Designing an antibody Fv against a Planococcaceae group-specific protein

The target is a group-specific protein from Planococcaceae: MGQLLQLNEAQLEGMIREELRQRLNHLEHRHTFWDLPELERQTCMSRSFILDQFFYDDRFKKIRFKIGAKWYMPAKETEEFLLTWLRERQER

The starting Fv, with VH and VL each numbered sequentially, is: VH: EVQLQQSGPELVQPGASVKISCKTSGYTFTSRFMHWVKQSHGKSLEWIGGIDPESGKASYKQSFKDKATLTVDKSSSTAYMELNSLTSEDSAVYYCATSPTLYWGQGTLVTVSA VL: DILLTQSPAILSVSPGERVSFSCRASQSVDSLLHWFQQRINGSPRLLIEYADDLLSGIPSRFSGSGSGTDFTLTINSVESEDIADYYCQQYYDEVKTFGSGTKLEIK

All structures and outcomes here are computed predictions, and none comes from a measurement of affinity.

1. In the starting design, our first template, VH Glu54 rests against target Arg89 and VH Ser99 hydrogen-bonds to target Asp52. VL Glu94 touches target Tyr56 and forms a salt bridge with target Lys61. Is a variant with VH E54W, VH S99Y and VL E94Y predicted to bind worse than the template? Result: Yes, far worse. It cannot be placed reliably on the target. Losing the salt bridge or crowding the site of VH Ser99 could be responsible, but the mutations cannot be judged separately.

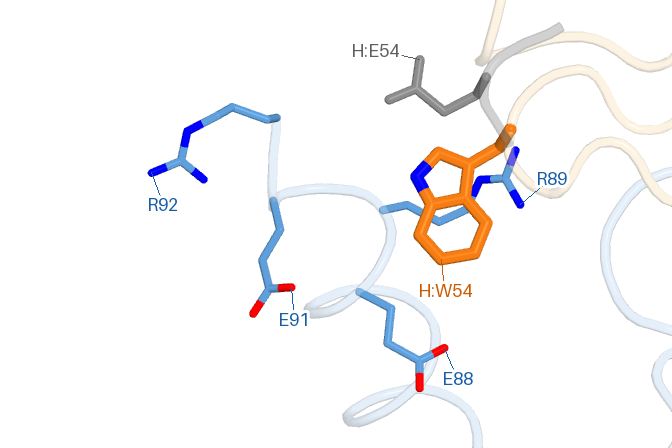
VH E54W is shown near target Glu88, Arg89, Glu91 and Arg92, with the old side chain gray, the new one orange and target residues blue. Only one of the repeated predictions is pictured each time, with dashes for its possible hydrogen bonds; the discussion ignores those that don't recur across predictions.

2. VL Asp30, in CDR-L1, forms a salt bridge with target Lys70. Does VL D30L weaken predicted binding? Result: Yes, greatly, and the template stays. The variant has no dependable modelled position. Leucine cannot pair with a charge, so this particular template may rely on the salt bridge to hold its place.

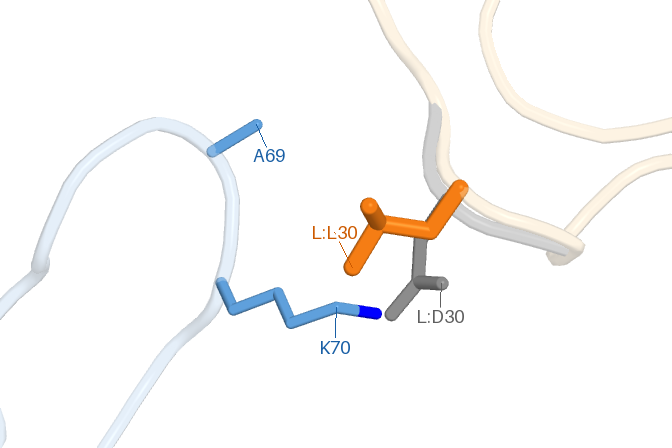
VL D30L is overlaid on the template's pose beside target Ala69 and Lys70.

3. VH Glu54, in CDR-H2, lies against target Arg89. Is VH E54Q a predicted upgrade? Result: No, a downgrade, and it is dropped. Its contacts are uncertain. Glutamine keeps roughly the shape of glutamate without the charge, so it may give up attraction to the arginine while adding little in return.

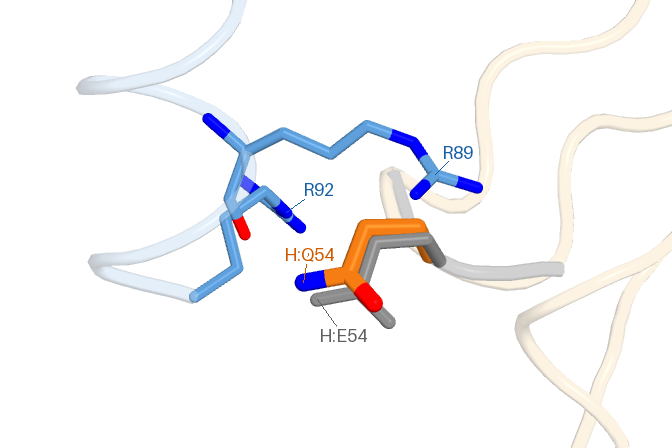
VH E54Q is overlaid on the template's pose beside target Arg89 and Arg92.

4. VL Glu94, in CDR-L3, touches target Tyr56 and pairs with target Lys61. Should the VL E94D variant be considered a downgrade from the template? Result: Yes, a large predicted downgrade, so glutamate stays. No clear binding arrangement emerges. Aspartate has the same charge but is one carbon shorter, which suggests that reach matters here.

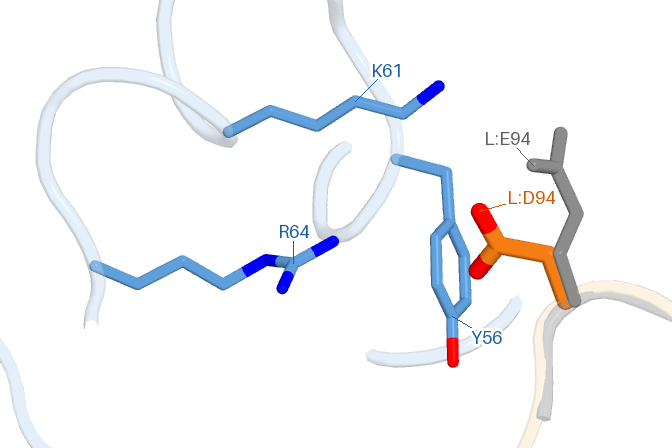
VL E94D is overlaid on the template's pose near target Tyr56, Lys61 and Arg64.

5. VH Asp52, in CDR-H2, forms a salt bridge with target Arg89. Would VH D52S make the binder better? Result: Probably, yes; the prediction improves, and this variant becomes the template. VH Ser52 makes no consistent contact with the target, so the contacts do not explain the gain. One possibility is that a small neutral side chain is easier to accommodate than a carboxylate, which is costly to remove from water.

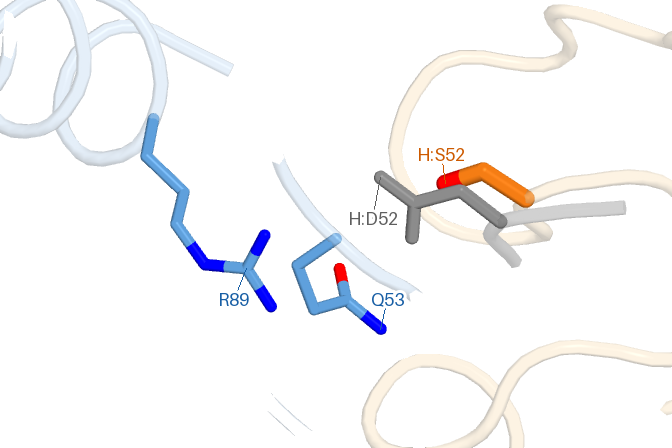
VH D52S is shown with target Gln53 and Arg89.

6. VH Phe33 sits against target Asp52, VH Glu54 meets target Arg89, and VH Ser55 grazes target Arg92. If VH F33Y, E54W and S55V went into the binder, would the complex be more or less stable? Result: More stable in the prediction, and all three join the template. VH Tyr33 keeps the contact with target Asp52, while VH Val55 only brushes the target. VH Trp54 spreads across target Phe49, Gln53, Trp85 and Arg89, and VH Ser52 gains a hydrogen bond to target Gln53. A broad indole ring suits aromatic neighbors and the flat face of an arginine, making it a plausible contributor. No variant isolates it, however, and E54W was also part of the poorly rated variant 1.

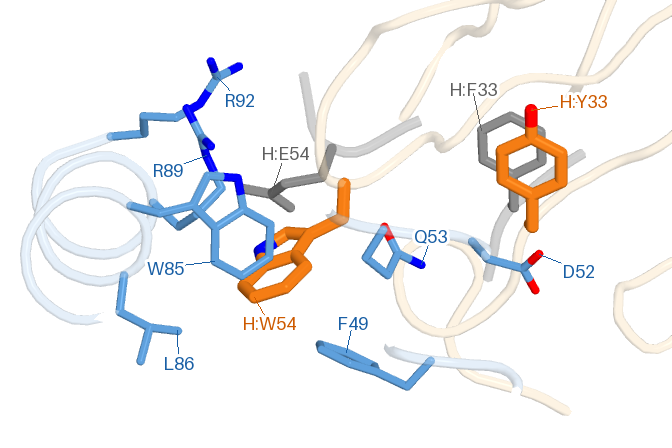
VH E54W and F33Y are shown with target residues including Phe49, Asp52, Gln53, Trp85 and Arg89.

7. VL Ser28 lightly touches target Ala69. VL Tyr50 lies against target Arg47 and Leu51 and hydrogen-bonds to target Ser48, while VL Tyr91 contacts target Leu51 and Asp52, hydrogen-bonding to the latter. Is a variant with VL S28T, Y50L and Y91F expected to bind worse than the template? Result: Yes, much worse, and it is set aside. Its position on the target is unresolved. Removing both tyrosine hydroxyls and one ring is a likely cause, though each mutation's share is unknown.

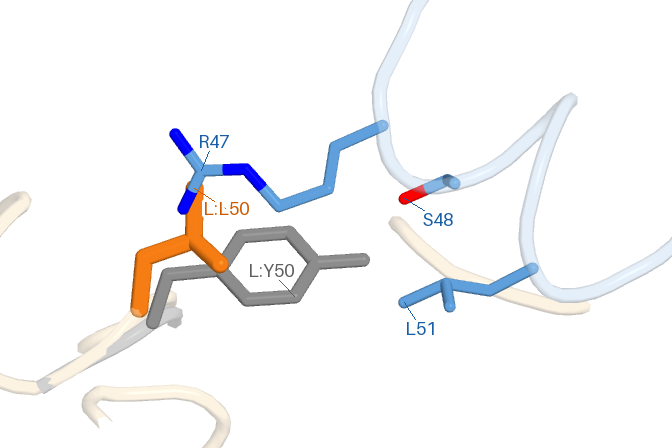
VL Y50L is overlaid on the template's pose beside target Arg47, Ser48 and Leu51.

8. VH Ser31 and VH Pro100 make glancing contact with target Gln53 and Ser48, respectively, and VL Leu32 nestles against target Leu36 and Leu51. Does combining VH S31A, VH P100S and VL L32R weaken predicted binding? Result: Yes, severely, so none is kept. The modelled complex is too uncertain to read. Arginine may fit poorly among the target's leucines, and losing proline may also loosen CDR-H3.

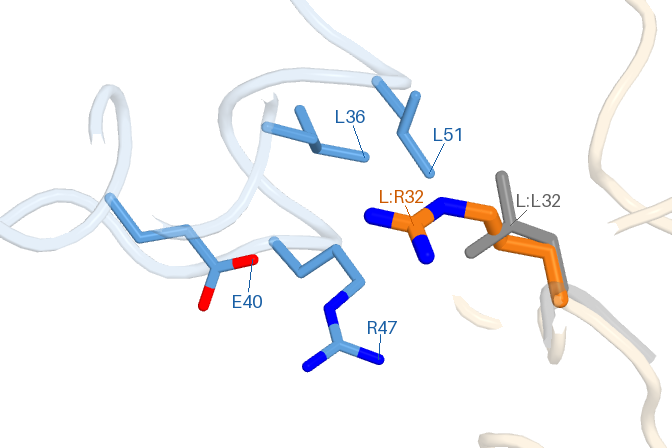
VL L32R is overlaid on the template's pose near target Leu36, Glu40, Arg47 and Leu51.

9. In the current template, VL Glu94 lies against target Tyr56, hydrogen-bonds to it through the backbone, and pairs with target Lys61. Is VL E94M an upgrade? Result: No, a predicted downgrade, and the template stands. Methionine still touches target Tyr56, but both polar links disappear, and VL Tyr92 stops resting on target Ala69. Together with variant 4, this suggests that the position needs both the length and the charge of glutamate.

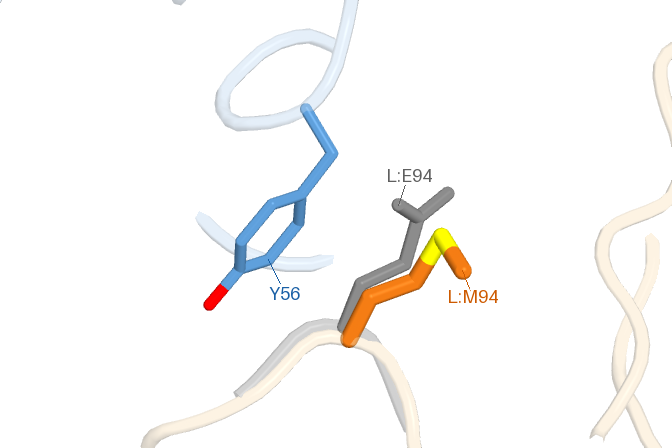
VL E94M is shown beside target Tyr56, with the template overlaid on the variant's pose.

10. VL Asp30 now only grazes target Lys70. Should VL D30L, made on this template, be considered a downgrade? Result: No, a predicted upgrade, and it is carried forward. VL Leu30 fits against target Ala69, Lys70 and Trp71, and VL Leu32 also gains contact with that tryptophan. The same mutation fared far worse in variant 2, where it removed a salt bridge. With that bridge already faded after the VH changes, leucine probably has little to lose and a nonpolar surface to gain. A mutation's effect can depend on the rest of the binder.

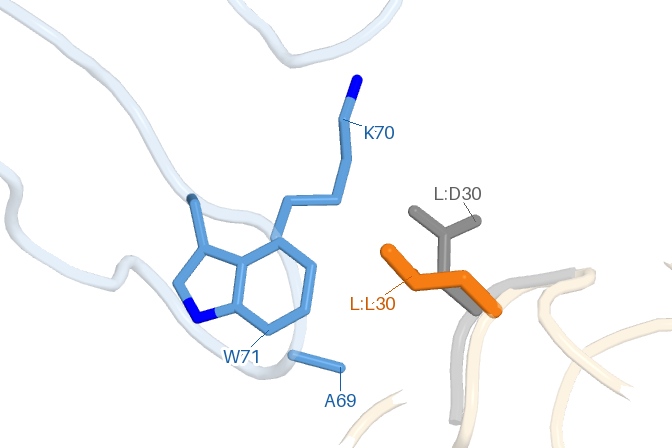
VL D30L is shown with target Ala69, Lys70 and Trp71.

11. VH Trp54 covers target Phe49, Trp85 and Arg89, VL Leu30 meets target Ala69, Lys70 and Trp71, and VL Asp93 skims target Tyr56. Would VH W54I with VL L30R and D93G make the binder better? Result: Probably not; the prediction is far worse, and the template is unchanged. The new contacts cannot be established. Isoleucine offers less surface than tryptophan, arginine brings positive charge near target Lys70, and glycine may loosen CDR-L3. Any of these could contribute.

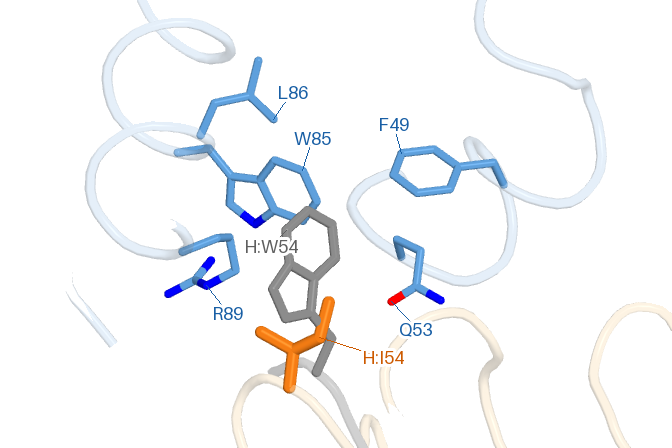
VH W54I is overlaid on the template's pose near target Phe49, Gln53, Trp85, Leu86 and Arg89.

12. VH Arg32 just reaches target Gln53, VH Lys57 forms a salt bridge with target Asp58, and VH Ser99 hydrogen-bonds to target Asp52. With VH R32Y, K57Y and S99D, would the complex be more or less stable? Result: Much less stable, by prediction, so the variant is discarded. It finds no convincing placement. The mutations remove two positive charges and add a negative one, which probably suits the target's aspartates poorly.

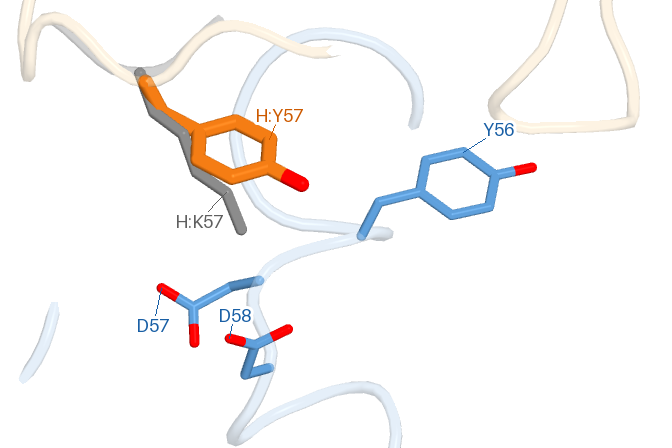
VH K57Y is overlaid on the template's pose beside target Tyr56, Asp57 and Asp58.

13. VH Lys57 pairs with target Asp58, VH Ser99 hydrogen-bonds to target Asp52, and VL Leu32 now lies against target Leu51 and Trp71. Is a variant with VH K57N, VH S99R and VL L32Y predicted to bind worse than the template? Result: Yes, far worse, and it is not kept. Its binding geometry is uncertain. Likely costs are the lost salt bridge and crowding by the larger side chains. Arginine might seem a natural partner for target Asp52, but any such benefit is not apparent in this combination.

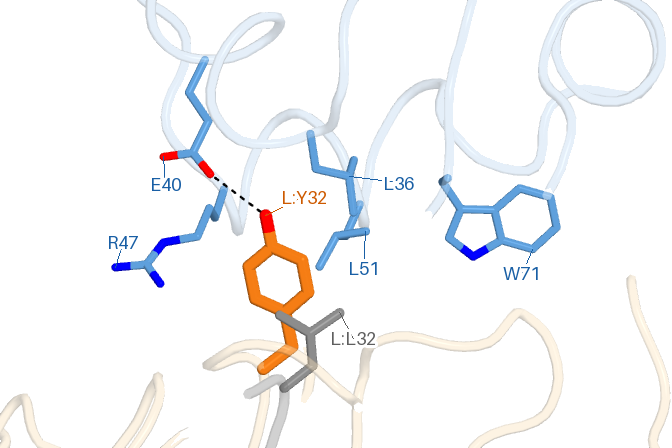
VL L32Y is shown with target Leu36, Glu40, Arg47, Leu51 and Trp71.

14. VL Tyr50, in CDR-L2, rests on target Arg47 and hydrogen-bonds to target Ser48. Does VL Y50N weaken modelled binding? Result: Yes, sharply, so tyrosine stays. The variant cannot be positioned with confidence. Asparagine can form hydrogen bonds, but it is probably too short to replace this one and has no ring to lay against the arginine. That reading also fits variant 7, which had leucine here.

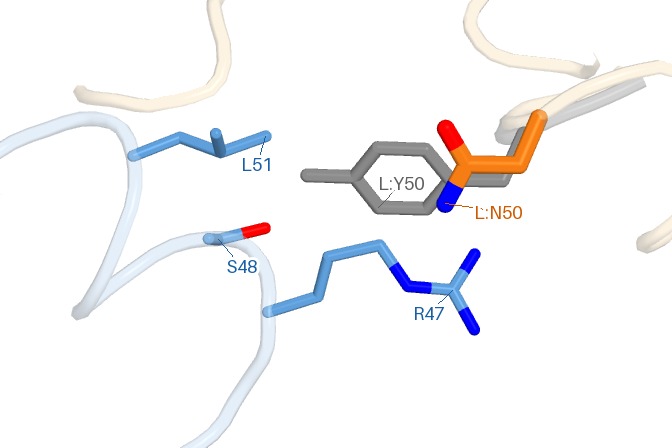
VL Y50N is overlaid on the template's pose beside target Arg47, Ser48 and Leu51.

15. VL Tyr92, in CDR-L3, touches target Ala69 and Trp71 and hydrogen-bonds to the alanine's backbone, while its own backbone bonds to target Tyr56. Is VL Y92V an upgrade? Result: No, a large predicted downgrade, and the template stays. Valine keeps the bond to target Tyr56 and the contact with target Trp71, but loses both links to target Ala69. Nearby, VL Ser28 gains contact with target Ala69, and VL Leu32 trades target Trp71 for target Leu36. These shifts apparently cannot replace the long reach and hydroxyl of tyrosine.

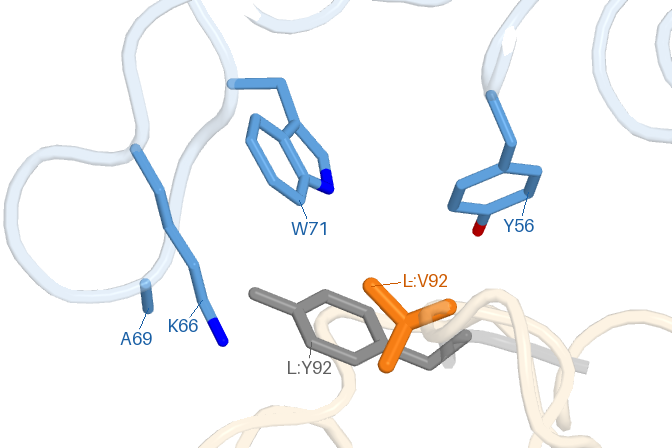
VL Y92V is shown with target Tyr56, Lys66, Ala69 and Trp71.

16. VH Trp54 lies across target Phe49, Trp85 and Arg89. VH Val55 brushes target Gln53, Trp85, Arg89 and Arg92, and VL Asp93 grazes target Tyr56. Should a variant with VH W54V, VH V55E and VL D93I be considered a downgrade? Result: Yes, a steep predicted downgrade, and it is dropped. No trustworthy arrangement emerges. As in variant 11, a smaller side chain may leave the target's aromatic patch uncovered. Both variants also replace VL Asp93, however, so tryptophan loss cannot take the blame alone.

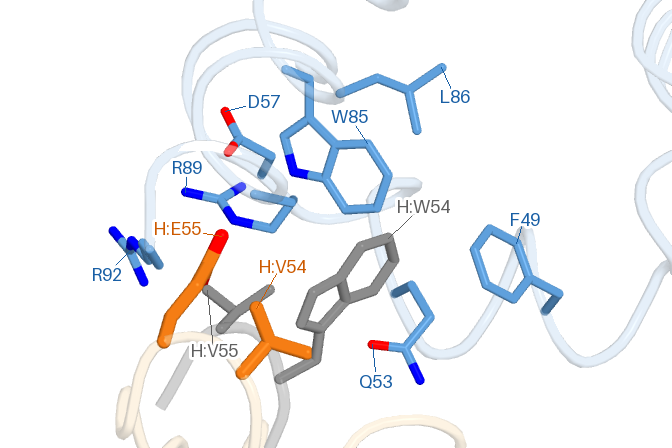
VH W54V and V55E are overlaid on the template's pose near target residues including Phe49, Gln53, Trp85, Arg89 and Arg92.

The best design overall is variant 10, which carries VH F33Y, D52S, E54W and S55V together with VL D30L. It is predicted to be far better than the start, with moderate confidence in its modelled interface.

Its sequence is: VH: EVQLQQSGPELVQPGASVKISCKTSGYTFTSRYMHWVKQSHGKSLEWIGGISPWVGKASYKQSFKDKATLTVDKSSSTAYMELNSLTSEDSAVYYCATSPTLYWGQGTLVTVSA VL: DILLTQSPAILSVSPGERVSFSCRASQSVLSLLHWFQQRINGSPRLLIEYADDLLSGIPSRFSGSGSGTDFTLTINSVESEDIADYYCQQYYDEVKTFGSGTKLEIK

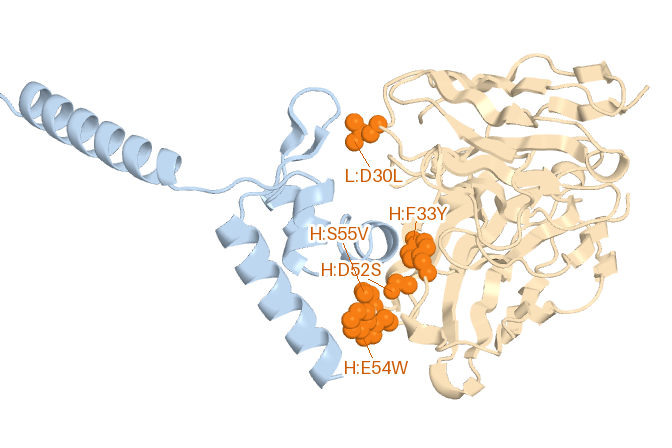
The whole final complex is shown with the target pale blue, the binder pale orange and the side chains that differ from the start as orange spheres.

For this target, the predictions favor a binder that covers two nonpolar patches while keeping well-placed polar links. In VH, that means a large aromatic Trp54 over target Phe49, Trp85 and Arg89, in company with VH Tyr33 and Val55, and a small neutral VH Ser52 by target Gln53. VH Lys57 supplies a positive charge for target Asp58 and VH Ser99 a small hydrogen-bonding partner for target Asp52, although both were changed only in combinations.

In VL, the predictions favor nonpolar Leu30 and Leu32 around target Trp71, with leucine at VL position 30 helping only on the template carrying the VH changes. They also favor tyrosines at VL positions 50, 91 and 92, which combine ring contacts with hydrogen bonds to target Ser48, Asp52 and Ala69, respectively. VL Glu94 provides the length and charge to reach target Lys61.

The predictions argue against shortening or neutralizing VL Glu94 and against shrinking VL Tyr50 or Tyr92. Less directly, they discourage smaller replacements for VH Trp54, removing the charge of VH Lys57, and bulky or charged side chains at VH position 99 or VL position 32.